Engineer: The target is an HxlR family transcriptional regulator, with this sequence: MPVNGRPQTLQGCMAAMGAVQDALYVVGGKWKLPVIVALRENGPLRFNELQRSVRGISARVLSTELKQLELNGFLERSVDTGTPVVVEYRLTPYADTLSPVLGALREWGAMHREKIRGREPAASAAPADGPPADAGIGVPAL

The starting minibinder is: SSEKEIVLKMFKDNFEELEKKIKELKEAAADTDDDELADIWLAQAAINRSMKNSLKEMKAAFEAS

In silico complex, binder last:
Amino acid sequence: MPVNGRPQTLQGCMAAMGAVQDALYVVGGKWKLPVIVALRENGPLRFNELQRSVRGISARVLSTELKQLELNGFLERSVDTGTPVVVEYRLTPYADTLSPVLGALREWGAMHREKIRGREPAASAAPADGPPADAGIGVPAL
Amino acid sequence: SSEKEIVLKMFKDNFEELEKKIKELKEAAADTDDDELADIWLAQAAINRSMKNSLKEMKAAFEAS
Repeated sequence: MPVNGRPQTLQGCMAAMGAVQDALYVVGGKWKLPVIVALRENGPLRFNELQRSVRGISARVLSTELKQLELNGFLERSVDTGTPVVVEYRLTPYADTLSPVLGALREWGAMHREKIRGREPAASAAPADGPPADAGIGVPAL
Repeated sequence: SSEKEIVLKMFKDNFEELEKKIKELKEAAADTDDDELADIWLAQAAINRSMKNSLKEMKAAFEAS
């Protein structure tokens, strides 16, 4: 019975595309990985602490991302109903399976960023980033 | 055939979604002064591009069959 490599059939192509989307659920979007990284690096955090750790995220977006990550098993929230009420978020053991991947991605990203940002001083070797403001031609004006 | 048209549309829709994610991630990385976020977002853009390239290969194999 051949196994199939029938990725060219409707069923095979749909399964492959679903697998791609499953892999991209956490690693393909803008905020889920940064949230997971912040919790991995800092341990459990309250909402406002997490928002400060993931710079630029709005509270509305963070609330949505946390709910989705909780529903998919990557983090838990705990509620202490004292006065005041305290809510903390922490990664589950399932999220630990991403730790080697996250480390590799951050290391690769830093290396890639350095390559892109160190790529050419040619942009800075071009004339100043504006036209020479001295439209006045004051060539050696000091 | 209709089956082939359905599959080709699924490839097109996935390519468009991946391009959108790549663009968003690269713009976010360029716009932030947080080096750690930029590193994460550039790596994510590379992952989205790798998946898009894999889908292009699948589409080519599908068209050749």

Analyst: All the structures and binding effects we discuss are computed predictions, and none has been measured.

Engineer: The first round pairs A28R with W41Y. For predicted binding, is that an improvement or a regression?

Analyst: A large regression. In the reference, our best design so far, binder Ala28 in helix 1 rests against target Lys30. Binder Trp41 in helix 2 lies against target Lys30 and Trp31 and hydrogen-bonds to the Lys30 backbone. The variant has no reliable placement, and either mutation could be responsible.

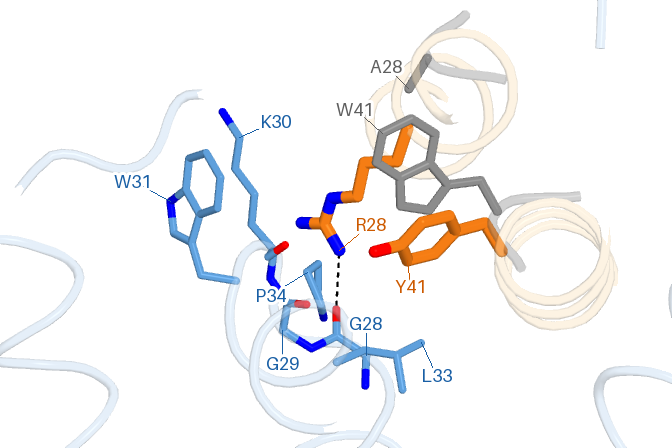
W41Y and A28R near target Lys30 and Trp31, with old side chains gray, new ones orange and target residues blue. Each close-up shows one of several predicted models, with close polar atoms joined by dashes; the discussion ignores those that don't recur across predictions.

Engineer: Would I regret ordering V7Y with L37I?

Analyst: Probably, since predicted binding gets worse. Binder Val7 in helix 1 meets target Leu10, and binder Leu37 in helix 2 meets target Pro34. A bulky ring or a shifted branch might spoil these hydrophobic fits, but the new pose is too uncertain to tell.

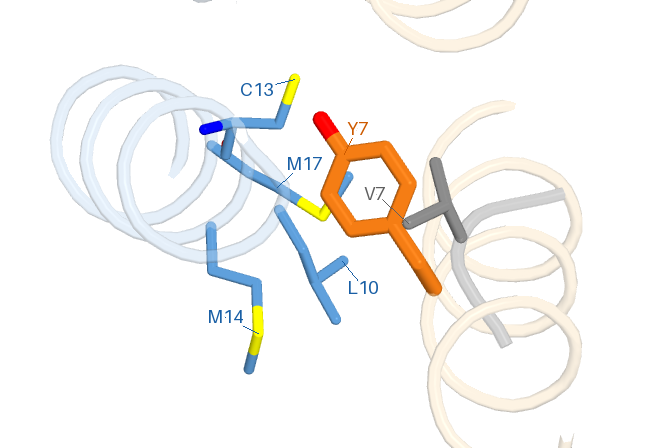
V7Y with target Leu10, Cys13, Met14 and Met17.

Engineer: What do W41L and M51L do to affinity?

Analyst: They are predicted to reduce it sharply. Leucine cannot reproduce the broad ring or side-chain hydrogen bond of binder Trp41. Binder Met51, farther along helix 2, normally touches target Val20 and Leu24. No dependable complex emerges, and the two effects can't be separated.

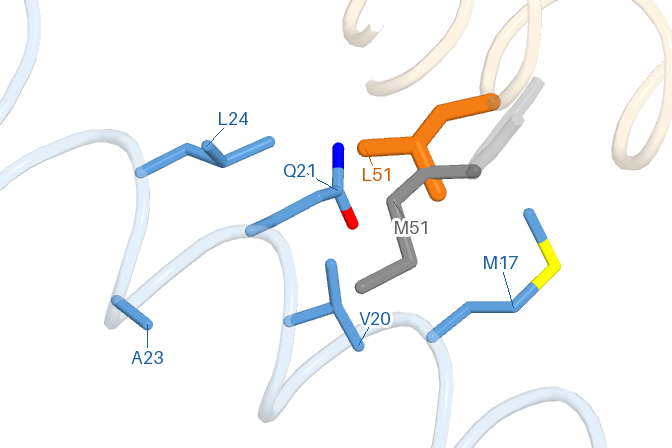
M51L with target Val20, Ala23 and Leu24.

Engineer: What do V7A, L18W, L37I and W41Q do to the strength of the complex?

Analyst: They weaken it greatly in the prediction, leaving the binder's position unresolved. Its contacts with target Leu10, Pro34, Lys30 and Trp31 are all put at risk, while binder Leu18 in helix 1, which only grazed target Leu24, becomes much bulkier.

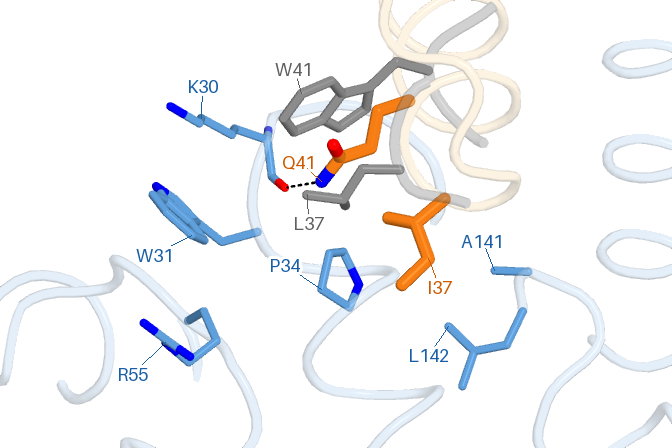
W41Q and L37I with target Lys30, Trp31, Pro34 and Arg55.

Engineer: With T32E and D35W, is binding increased, decreased or unchanged?

Analyst: Heavily decreased, as modelled. Binder Thr32, in the loop between the helices, has no lasting target contact. Binder Asp35, at the start of helix 2, forms salt bridges with target Arg113 and Arg117. Tryptophan removes that charge and adds bulk, but without a trustworthy pose the cause stays open.

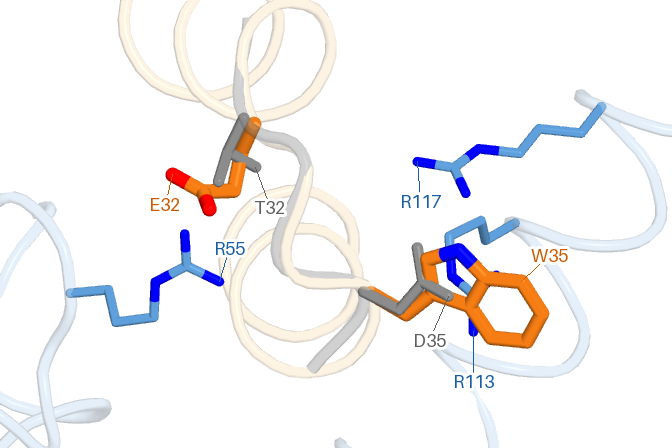
D35W and T32E superposed on the earlier design's pose, with target Arg55, Arg113 and Arg117.

Engineer: Do T32V, D35E, L37H and L42Y strengthen or weaken the complex?

Analyst: They are expected to weaken it severely, and no clear binding mode remains. Glutamate keeps the charge at binder position 35, but histidine brings polarity beside target Pro34, and tyrosine enlarges binder Leu42, which sat against target His112 and Arg113. None can be blamed individually.

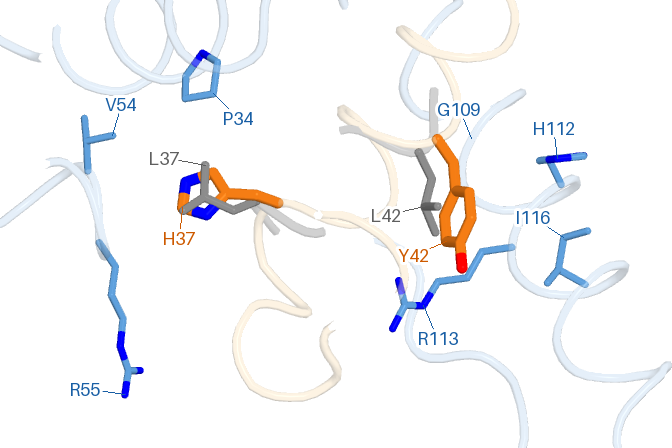
L42Y and L37H with target Pro34, His112 and Arg113.

Engineer: Is E3F an improvement or a regression over the reference?

Analyst: A major predicted regression. Binder Glu3, near the start of helix 1, leans on target Leu10. Phenylalanine might seem a natural partner for leucine, yet the variant finds no convincing pose. The old contact doesn't explain the loss.

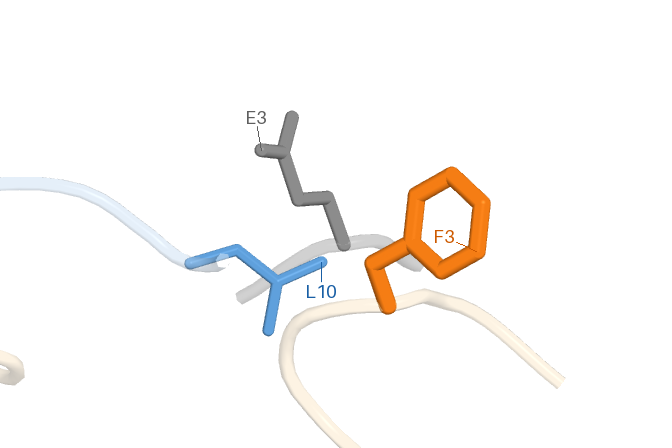
E3F beside target Leu10.

Engineer: Is W41Q on its own something I'd regret ordering?

Analyst: Probably, as computed binding is far worse and the docking becomes uncertain. This round isolates binder Trp41. Glutamine can still donate a hydrogen bond, so I infer that the indole's size and shape matter, covering target Lys30 and Trp31 while aiming its NH at the backbone.

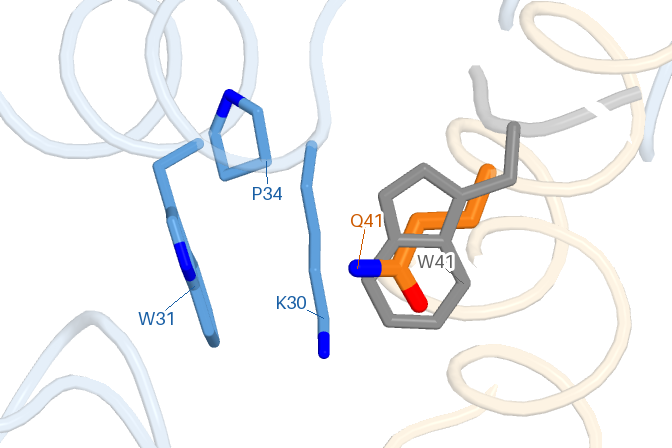
W41Q with target Lys30, Trp31 and Pro34.

Engineer: How do A28G and D34F affect affinity?

Analyst: Predicted affinity falls steeply. Glycine removes the methyl group that binder Ala28 sets against target Lys30 and may loosen helix 1. Phenylalanine removes the charge of binder Asp34, a loop residue just brushing target Arg55. Either could contribute, and the variant can't be placed reliably.

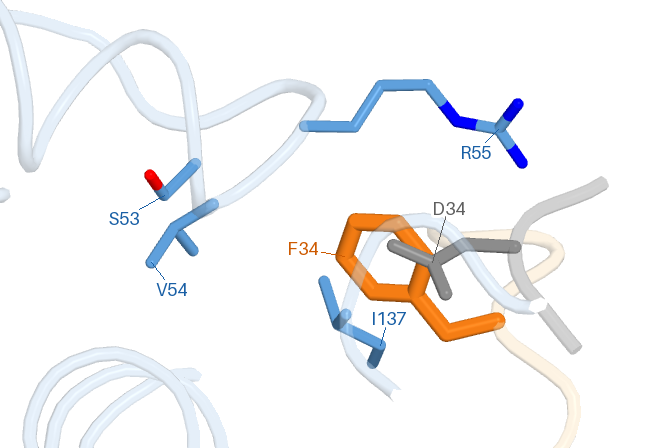
D34F with target Ser53, Val54 and Arg55.

Engineer: What does L37F do to the strength of the complex?

Analyst: It weakens the modelled complex. Binder Phe37 keeps the contact with target Pro34 and also reaches Val54. However, binder Ile40 leaves target Pro34 and Val37 for Leu33 and Arg106. The larger ring seems to gain its contact by disturbing a neighbour's fit.

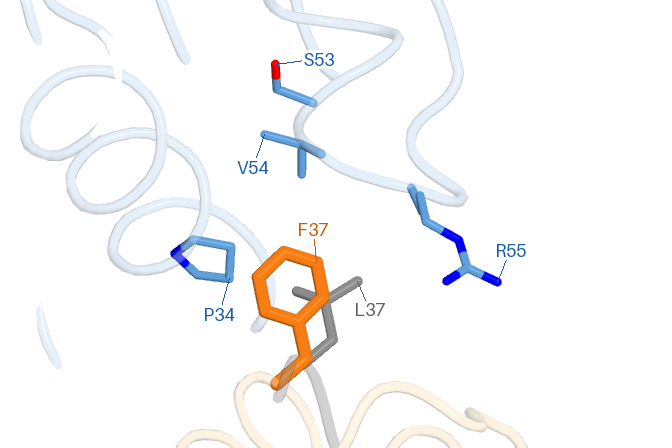
L37F with target Pro34, Ser53, Val54 and Arg55.

Engineer: How would you classify binding with N14H, E36K, W41D and A46E?

Analyst: Greatly decreased in the prediction, with no settled pose. In the reference, binder Asn14 hydrogen-bonds to target Gln21, binder Glu36 pairs with target Arg106 despite sitting near target Glu41, and binder Ala46 touches target Trp108. Losing binder Trp41 might suffice, though the charge reversal and the acid beside target Trp108 are also suspect.

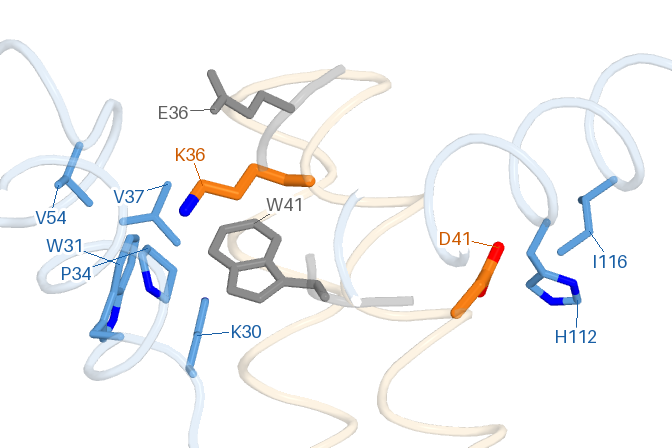
E36K and W41D superposed on the earlier design's pose, with target Lys30, Trp31, Pro34 and Val37.

Engineer: Does D35G strengthen or weaken the complex?

Analyst: It is predicted to strengthen it, so this variant becomes the reference. Binder position 35 gives up its salt bridges to target Arg113 and Arg117. Binder Glu36 also loses target Arg106, and binder Asp39 loses target Gly109 and Ala110. In exchange, binder Asp34 gains a salt bridge to target Arg55. Glycine may let the adjoining loop settle better, though the contacts alone don't account for the gain.

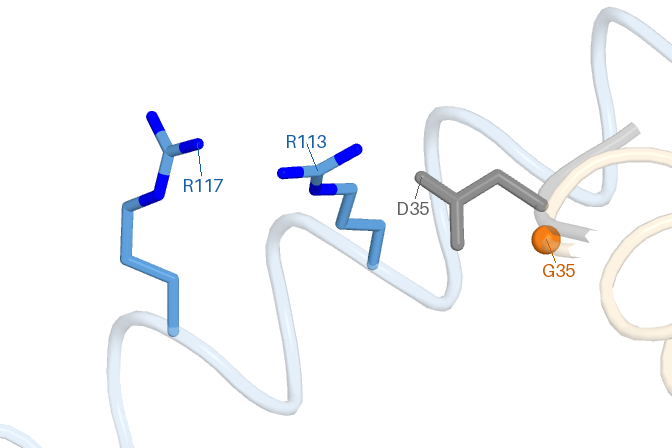
D35G with target Arg113 and Arg117.

Engineer: Are M51Y and S65V an improvement or a regression on that reference?

Analyst: A large regression in computed binding, with no credible pose. Tyrosine may crowd target Val20 and Leu24, where binder Met51 fitted. But the binder's terminal Ser65, which touched target Pro7 and hydrogen-bonded to the Gln8 backbone, changes too.

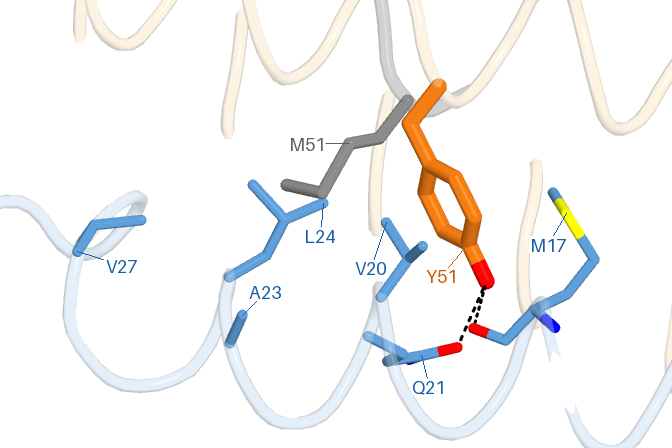
M51Y with target Val20, Ala23, Leu24 and Val27.

Engineer: Would I regret ordering F62E?

Analyst: Probably, because predicted binding is much worse. Binder Phe62, near the end of helix 2, sits against target Thr9 and Cys13. The variant has no well-defined placement, which suggests that this patch needs nonpolar cover that a charged glutamate can't provide.

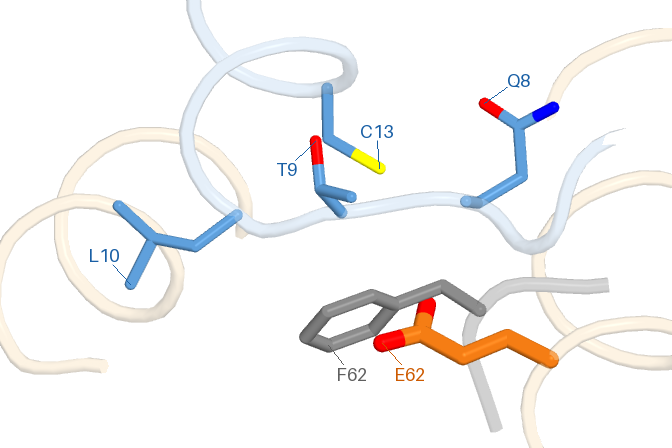
F62E superposed on the earlier design's pose, with target Gln8, Thr9, Leu10 and Cys13.

Engineer: What do L37N and L55M do to affinity?

Analyst: They reduce it markedly in the model. Asparagine puts a polar group where binder Leu37 met target Pro34, and methionine reshapes binder Leu55's contact with target Val20. The first is the more drastic change, but the unresolved complex can't single it out.

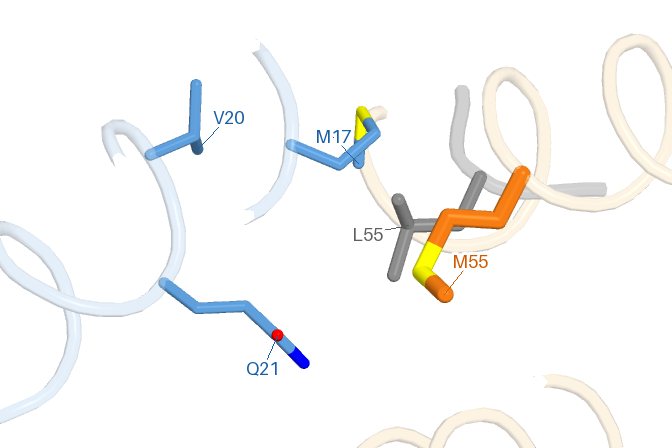
L55M with target Met17, Val20 and Gln21.

Engineer: What happens to the strength of the complex with W41Y and A61S?

Analyst: Its predicted strength drops a long way, and the pose is again doubtful. Binder Ala61, late in helix 2, only skimmed target Gln8. I suspect that tyrosine can't match binder Trp41's fit on target Lys30 and Trp31, although W41Y hasn't appeared alone.

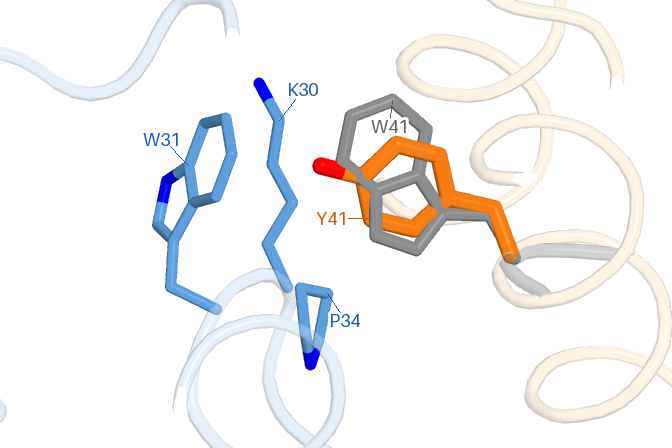
W41Y superposed on the earlier design's pose, with target Lys30, Trp31 and Pro34.

Engineer: With M51I, is binding increased, decreased or unchanged?

Analyst: Essentially unchanged in the prediction, so the reference stays. Binder Ile51 keeps target Val20 but loses Leu24, while binder Ala46 and Arg49 pick up Val139 and Leu142, respectively, in the target's tail. The site apparently tolerates another aliphatic side chain of similar size.

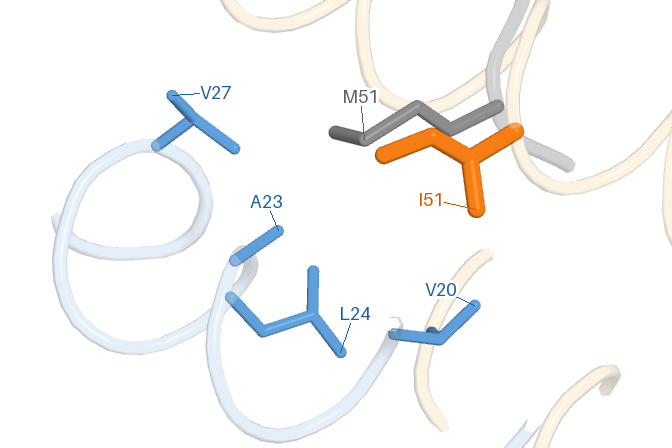
M51I with target Val20, Ala23, Leu24 and Val27.

Engineer: Do K26G and E36D strengthen or weaken the complex?

Analyst: They strengthen it as modelled, giving a new reference. Binder position 26, in helix 1, has no persistent target contact before or after. Binder Glu36 had none left either, and Asp36 only brushes target Arg113. The gains appear elsewhere, as binder Glu17, Leu18 and Met51 meet target Leu24, Val20 and Ala23, respectively. That suggests a small repositioning, which can't be credited to either mutation alone.

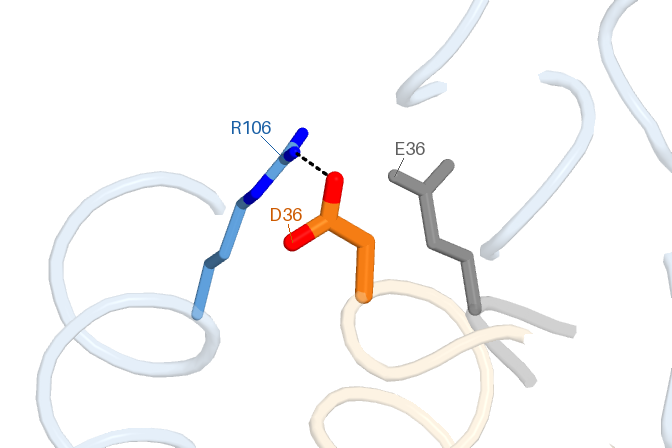
E36D with target Arg106.

Engineer: Are G26K, D31E, N48I and K59E an improvement or a regression?

Analyst: A predicted improvement, and they are carried forward. Binder Asn48 in helix 2 hydrogen-bonded to the backbone of target Val27, whereas Ile48 nestles against target Leu24 and Val27. Binder Glu17 loses its contact with target Leu24. Binder positions 26, 31 and 59 stay clear of the target, with 26 back to lysine. Hydrophobic packing at 48 is the likeliest explanation, but it isn't isolated.

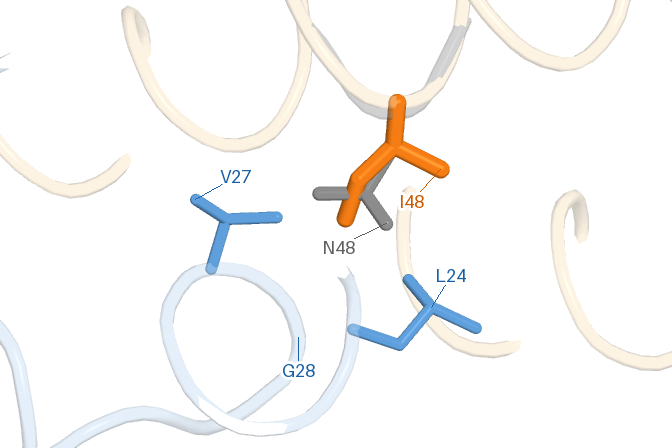
N48I with target Leu24, Val27 and Gly28.

Engineer: Which design is best overall?

Analyst: That last one, which carries D31E, D35G, E36D, N48I and K59E. It has a confidently modelled interface and is predicted to bind far better than the start. Its sequence is: SSEKEIVLKMFKDNFEELEKKIKELKEAAAETDDGDLADIWLAQAAIIRSMKNSLKEMEAAFEAS

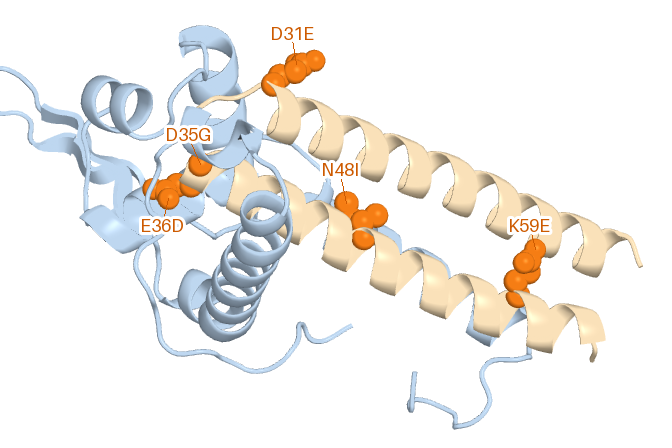
The final complex, with the target pale blue, the binder pale orange and side chains that differ from the start as orange spheres.

Engineer: So what does this target want from a binder?

Analyst: The predictions favor a long hydrophobic face with polar anchors. The clearest preferences are binder Trp41 against target Lys30 and Trp31, and binder Phe62 against target Thr9, Leu10 and Cys13. Between them, aliphatic side chains at binder positions 48, 51, 55 and 58 follow the target helix from Val27 back to Cys13. Binder Val7, Met10 and Phe11 cover target Leu10 to Met17, binder Leu37 and Ile40 meet target Pro34, and small alanines at binder positions 43 and 46 fit against target Trp108.

For polar contacts, the best model has binder Asn14 and Glu17 bonding to target Gln21, and binder Gln44 to the backbone of target Val27 and Gly29. Binder Asp33 and Asp34 pair with target Arg55, and binder Asp39 with target Arg113. Several of these positions were never varied, so their support is structural only. At binder position 35, glycine is favored over aspartate, and its backbone hydrogen-bonds to target Arg113 in the final model.

The predictions argue against replacing binder Trp41, putting an acid at 62, or introducing phenylalanine at 3 or 37, however inviting the extra hydrophobic contact looks.